# Minibinder variants against a CBS domain-containing protein from Halobacteriales

Target sequence: MLVKDVMSTDVITVDRDASLRDAVGELLEYEVGSVVVVSDEGNPVGIVTETDALKAGYRSGEPFRETRVMDLAHRPVITTSPSATVQWVARKMADNDIKKVPVMEDLSLVGIVTLTDIVWRLSDIRAEVGELSSAPEEWELD

Starting binder: SNEDYIENEEDLEKLMAKAKEVEERIENGESGITEKDKKELLEIAEEAGSKEMVKLAKFIIKFLEEQQ

Co-folded model of the target and the binder:
Amino acid sequence: MLVKDVMSTDVITVDRDASLRDAVGELLEYEVGSVVVVSDEGNPVGIVTETDALKAGYRSGEPFRETRVMDLAHRPVITTSPSATVQWVARKMADNDIKKVPVMEDLSLVGIVTLTDIVWRLSDIRAEVGELSSAPEEWELD
Amino acid sequence: SNEDYIENEEDLEKLMAKAKEVEERIENGESGITEKDKKELLEIAEEAGSKEMVKLAKFIIKFLEEQQ
Repeated sequence: MLVKDVMSTDVITVDRDASLRDAVGELLEYEVGSVVVVSDEGNPVGIVTETDALKAGYRSGEPFRETRVMDLAHRPVITTSPSATVQWVARKMADNDIKKVPVMEDLSLVGIVTLTDIVWRLSDIRAEVGELSSAPEEWELD
Repeated sequence: SNEDYIENEEDLEKLMAKAKEVEERIENGESGITEKDKKELLEIAEEAGSKEMVKLAKFIIKFLEEQQ
């Protein structure tokens, strides 16, 4: 099973010049735990989580609009490709304690794969494939 | 070394199927991850015979605990 089979193409991003308010706006609107920070070229340059936003607001006491996302973004960003195996990505997630991996193809951000996607999609696809694989045996009806 | 790589797709699928079962219960507002669930996840990983599978199972347990 490949990353392209489980990834989302609707990746949630903010520009590197964005404020924390912009990032929190995206987090709240899409009900996600993190957003990907991208450069002007669309390359992933950081990740900002809900926990990061809460810590920044608590520690600084400043309005979210006055904090830059790049001041708190996690770097470097670990990425994958649509042709990578789900097994390889799951290993990278566990090894690096990350749950979201941006997907790059030809230097373009084309999606995001999450541990949740793997959990939900991998078992569904396995069940369907398992049924098709069993059909030849049932079909033989010895 | 390949011995640390998660190569067995069947074992990975078993682990993820159990994780999905737990996540569905949490999403439906039923129950969080139980000690029985944690034991089953670890057993699946231990039966795979790979320390990478055990590491992944522990990571999944942590992920599911954070969902509740």

All structures here are computer models, and each effect on binding is predicted from them rather than measured.

## Phe59Trp

Problem: What happens when Phe59, in the binder's third helix, becomes tryptophan?

Solution: Predicted binding is much weaker than for the starting design, which remains the current lead. Phe59 rests against the target's Met93, Ala94, Asp97 and Leu115. The larger ring may not fit there, although the variant cannot be placed reliably enough to tell.

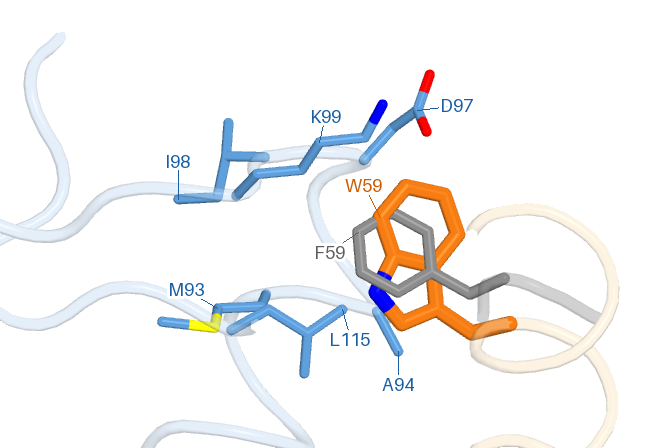
Phe59Trp near target Met93, Ala94 and Leu115, with the old side chain gray, the new one orange and target residues blue. Each close-up shows one of several predicted models, with close polar atoms joined by dashes; some don't hold up in repeat predictions, and the text doesn't count them.

## Met16Arg

Problem: How does arginine compare with Met16 in the binder's first helix?

Solution: It comes out far behind in the prediction and is dropped. Met16 lies against the target's hydrophobic Ile118, Val119 and Leu122. The variant's binding geometry is uncertain, but burying a charge among these side chains would probably be costly.

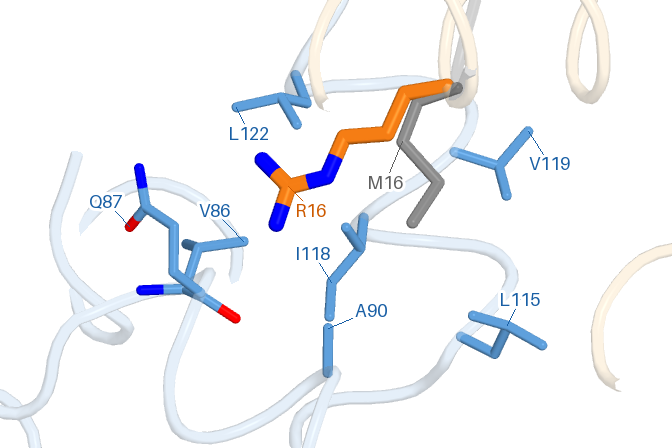
Met16Arg, superimposed on the earlier design's pose, near target Ile118, Val119 and Leu122.

## Glu13Asp

Problem: What does shortening the binder's first-helix Glu13 to aspartate do?

Solution: The mutation is predicted to weaken binding, so glutamate stays. Glu13 touches target Leu122 and forms a salt bridge with target Arg126. Aspartate keeps the charge, which suggests that reach matters, though no dependable model shows its contacts.

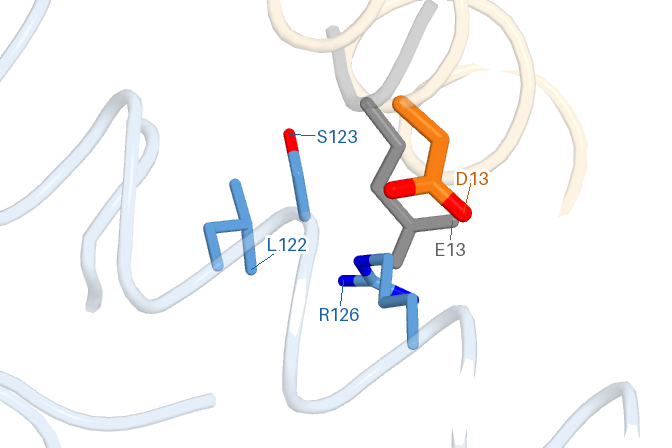
Glu13Asp beside target Leu122, Ser123 and Arg126.

## Phe59Met

Problem: How does the binder fare with methionine in place of Phe59?

Solution: Predicted binding is weaker, and the current lead stands. The variant has no well-defined placement on the target. Methionine is hydrophobic, but its flexible chain may cover the surface around target Met93 and Leu115 less well than a flat ring.

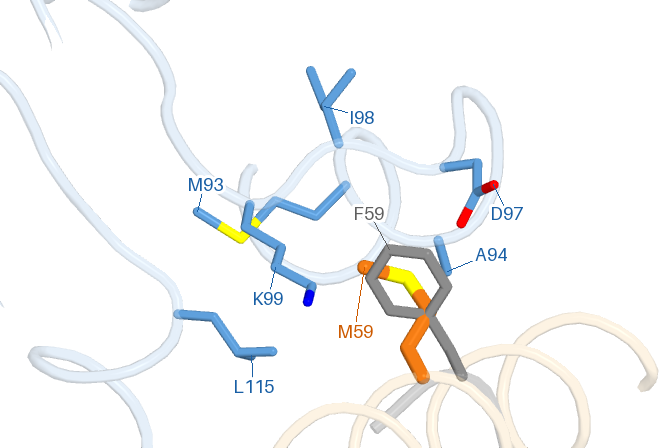
Phe59Met with target Met93, Ala94, Asp97 and Leu115.

## Lys20Ile

Problem: What follows from replacing Lys20, in the binder's first helix, with isoleucine?

Solution: This variant falls far behind in the prediction and is set aside. Lys20 leans on target Trp120 and pairs with the negative charge of target Asp124. Isoleucine cannot form that salt bridge, a plausible cause, although its own contacts are unresolved.

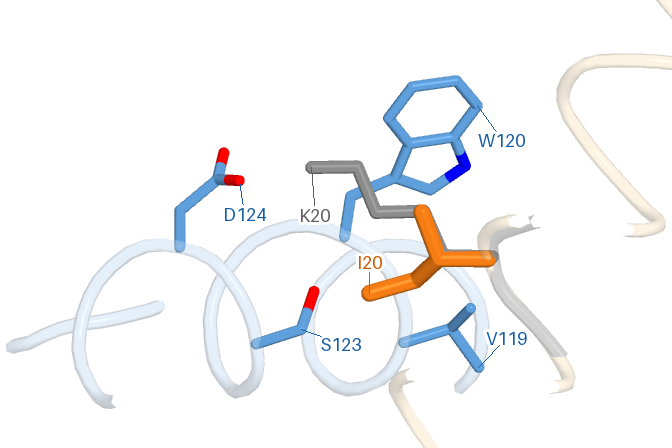
Lys20Ile, overlaid on the earlier design's pose, near target Trp120 and Asp124.

## Glu27Lys

Problem: What is the effect of reversing a charge in the binder's first helix with Glu27Lys?

Solution: Predicted binding is stronger, and this variant becomes the current lead. Both side chains only graze target Trp120, while elsewhere binder Ile6 gains a contact with target Gln87. The local contacts do not explain the improvement.

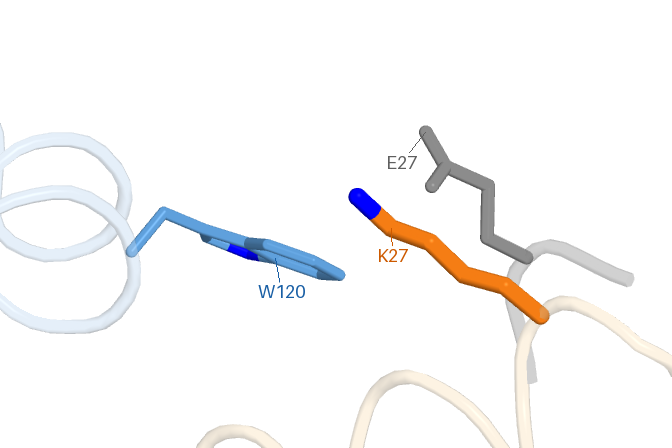
Glu27Lys beside target Trp120.

## Glu7Ile

Problem: With Lys27 in place, what happens when the binder's loop residue Glu7 becomes isoleucine?

Solution: The variant comes out ahead in the prediction, so Glu7Ile joins the current lead. Glu7 has no lasting contact, whereas Ile7 settles against target Gln87 and Arg91, probably using the nonpolar stretches of their side chains. Binder Ile6 gives up Gln87, while binder Glu52 and Ile60 now touch target Arg91 and Leu115, respectively.

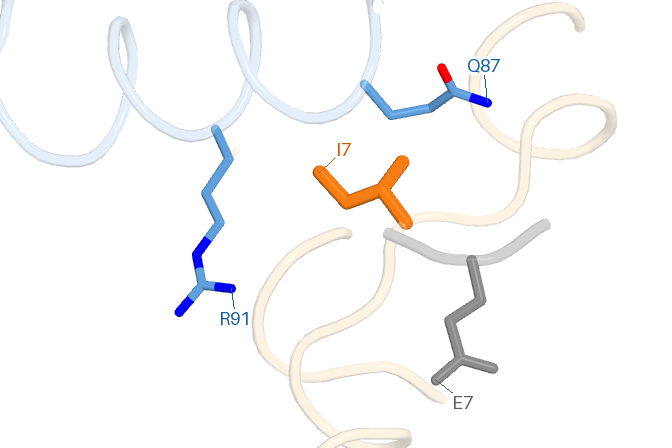
Glu7Ile near target Gln87 and Arg91, with the old binder superimposed on the new pose.

## Phe59Leu

Problem: How does leucine compare with the binder's Phe59?

Solution: Leucine is predicted to weaken binding and is not kept. It retains target Met93, Asp97 and Leu115 but trades Ala94 for Lys99. Binder Leu12 and Leu56 pick up target Ala90 and Ala94, respectively, yet these gains apparently cannot make up for the ring's fit.

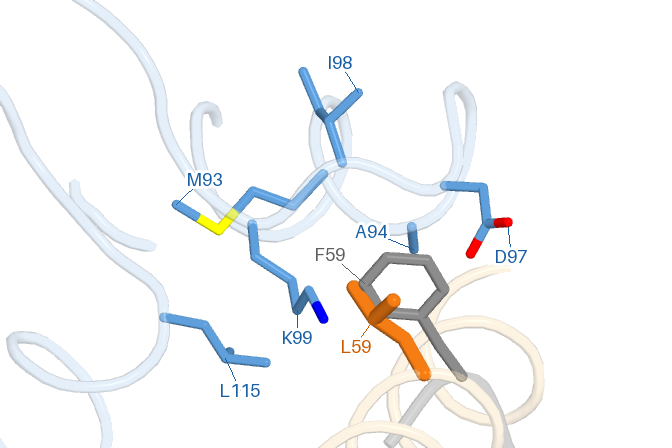
Phe59Leu among target Met93, Ala94, Lys99 and Leu115.

## Lys20Leu

Problem: What does leucine do in place of the binder's Lys20?

Solution: Predicted binding is far weaker, so lysine stays. No reliable bound arrangement emerges. Leucine suits helices better than isoleucine does, so their shared result points toward the missing salt bridge with target Asp124 more than toward helix stability.

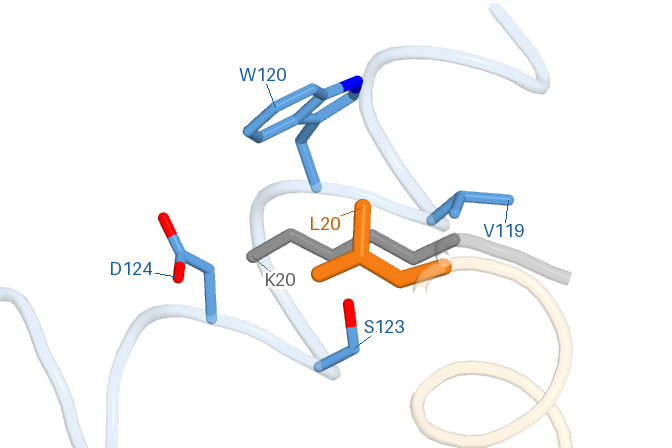
Lys20Leu near target Trp120 and Asp124.

## Leu12Phe

Problem: What happens when Leu12, in the binder's first helix, becomes phenylalanine?

Solution: Predicted binding is about the same, and the current lead keeps leucine. The ring preserves contacts with target Val86, Gln87 and Leu122 and adds Ala90 and Ile118. There seems to be room for a larger hydrophobic group, with no clear reward for it.

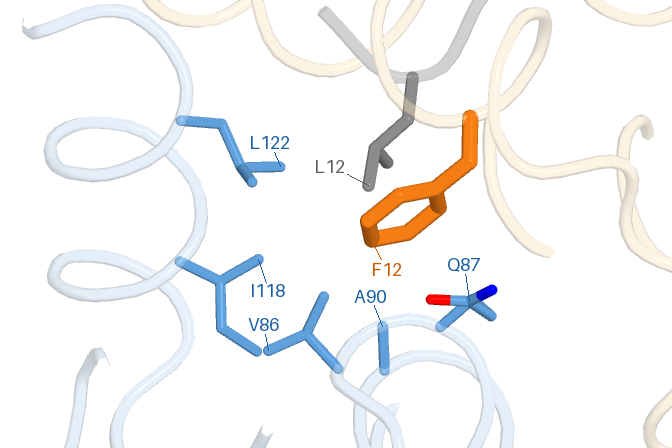
Leu12Phe with target Val86, Gln87, Ala90, Ile118 and Leu122.

## Phe63Gln

Problem: How does glutamine fare in place of Phe63 in the binder's third helix?

Solution: It comes out behind in the prediction and is discarded. Gln63 still touches target Lys99 and Leu115, but binder Ile60 loses Leu115, and binder Glu66 loses its salt bridge with Lys99. The ring may both supply nonpolar surface and steady neighboring contacts.

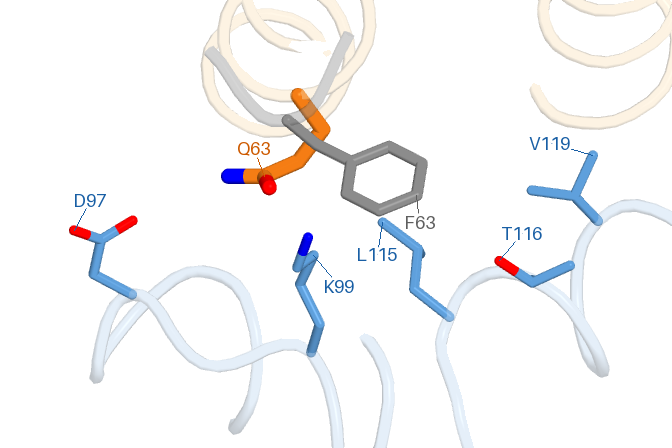
Phe63Gln near target Lys99, Leu115 and Thr116.

## Glu23Leu

Problem: What results from changing the binder's first-helix Glu23 to leucine?

Solution: The mutation is predicted to strengthen binding and joins Glu7Ile and Glu27Lys in the current lead. Glu23 both touches and hydrogen-bonds to target Trp120. Leucine keeps only the packing, and binder Lys27 loses its marginal contact with that ring. A hydrophobic partner for the indole seems to be worth more than the hydrogen bond.

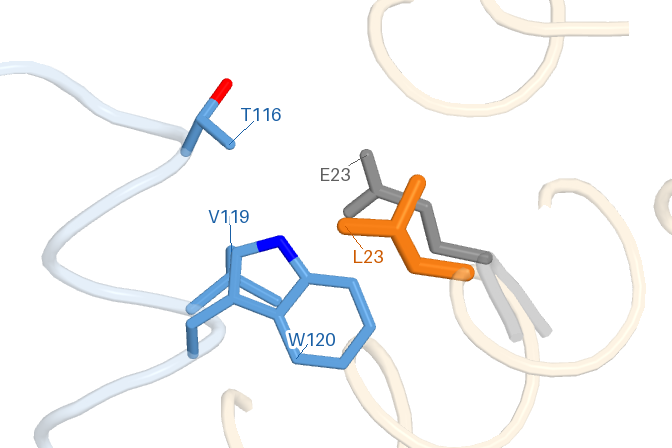
Glu23Leu beside target Thr116, Val119 and Trp120.

## Ala19Met

Problem: What does enlarging Ala19 to methionine do in the binder's first helix?

Solution: Predicted binding is much weaker, so alanine is retained. Met19 keeps target Val119 and reaches target Leu115, but binder Glu13 and Lys20 lose their salt bridges, with Lys20 now touching target Ser123. Binder Glu9 also loses its hydrogen bond to the backbone of target Met1. The added bulk probably shifts the helix.

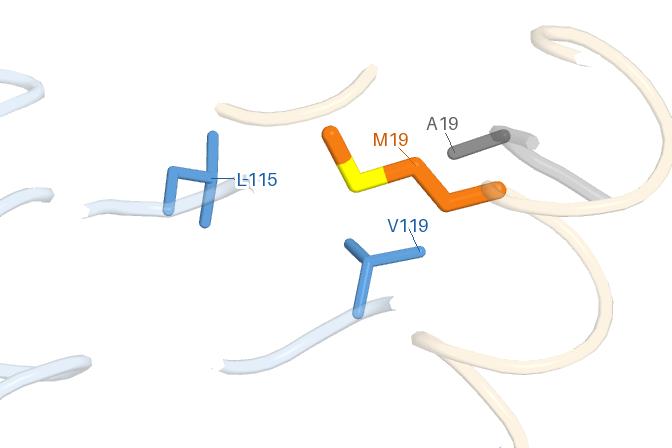
Ala19Met with target Leu115 and Val119.

## Phe63Glu

Problem: How does a negatively charged glutamate compare with the binder's Phe63?

Solution: The variant trails the current lead in the prediction and is dropped. Glu63 keeps contact with target Lys99 and Leu115 and adds a salt bridge to Lys99. However, it loses target Thr116, which Phe63 touches in this lead, and binder Ile60 again leaves Leu115. The charge pair apparently cannot replace the ring's packing.

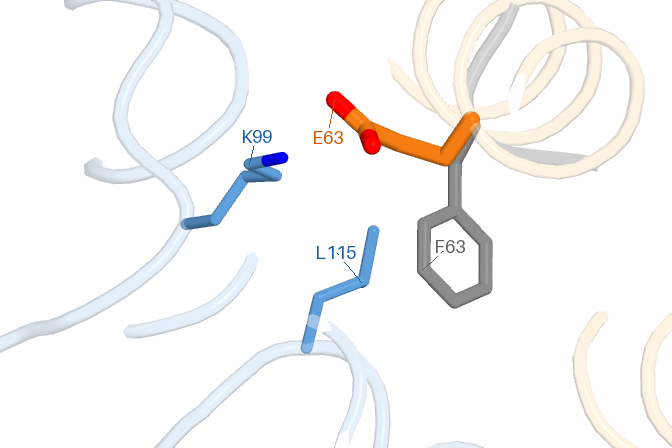
Phe63Glu near target Lys99 and Leu115, with the old binder overlaid on the new pose.

## Glu13His

Problem: What happens when histidine replaces the binder's Glu13?

Solution: Predicted binding is essentially unchanged, and glutamate stays. His13 gives up the salt bridge but lies against target Ser123 and Arg126 and hydrogen-bonds to the backbone of target Leu122 and Ser123. These bonds may compensate, suggesting that a negative charge is optional here.

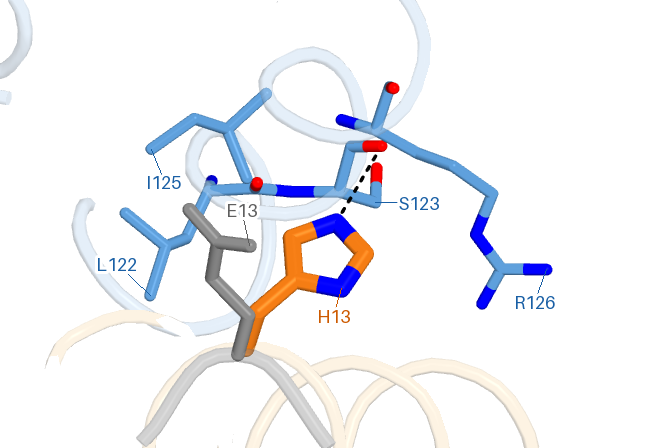
Glu13His beside target Leu122, Ser123 and Arg126.

## Phe59Gln

Problem: What is the effect of glutamine in place of the binder's Phe59?

Solution: It is predicted to weaken binding, so the current lead stands. Gln59 exchanges the ring's packing for hydrogen bonds to the backbone of target Met93 and Ile98, while binder Leu12 gains target Ala90. Together with the other substitutions here, this suggests a preference for phenylalanine's particular size and shape.

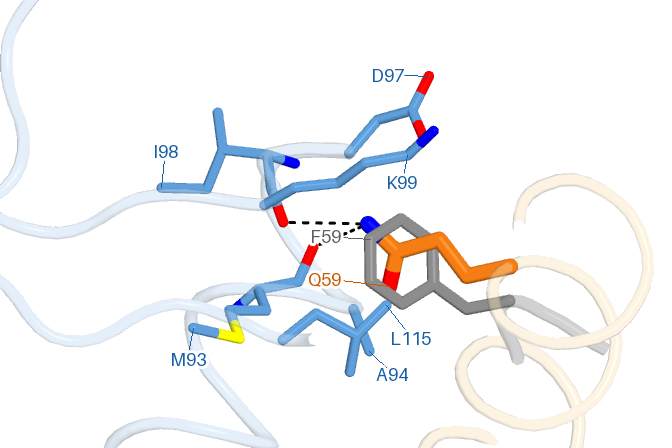
Phe59Gln with target Met93, Ile98 and Leu115.

## The resulting design

The best design overall carries Glu7Ile, Glu23Leu and Glu27Lys. Its interface is modelled with confidence, and its predicted binding is far stronger than that of the starting design.

Final binder: SNEDYIINEEDLEKLMAKAKEVLERIKNGESGITEKDKKELLEIAEEAGSKEMVKLAKFIIKFLEEQQ

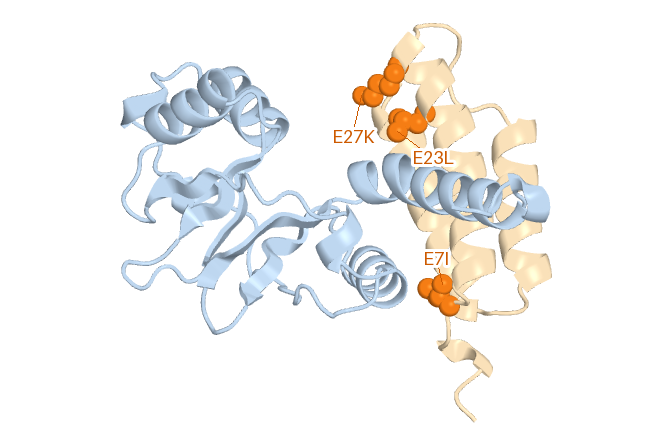
The final complex, with the target pale blue, the binder pale orange and the side chains changed from the start as orange spheres.

## What this target wants from a binder

The predictions favor hydrophobic contacts from the binder's first and third helices. On the first, Met16 covers target Ile118, Val119 and Leu122, Leu23 meets target Trp120, and a small Ala19 fits against target Val119. Binder position 12 accepts leucine or phenylalanine. On the third, Phe59 and Phe63 share target Leu115 and outperform every replacement tried. In the binder's loop, isoleucine at position 7 is favored beside target Gln87.

Salt bridges complete the modelled interface: binder Glu13, Lys20, Glu52, Lys55, Lys62 and Glu66 pair with target Arg126, Asp124, Arg91, Asp95, Asp97 and Lys99, respectively. Of these binder residues, Lys20 appears important, Glu13 can give way to histidine, and the rest are untested. Lysine is also preferred to glutamate at binder position 27, for unclear reasons.

On the binder, the predictions argue against arginine at 16, added bulk at 19, aliphatic replacements at 20, a shorter acid at 13, and polar residues at 59 or 63. At 59, they also disfavor a larger ring or a nonaromatic hydrophobic side chain.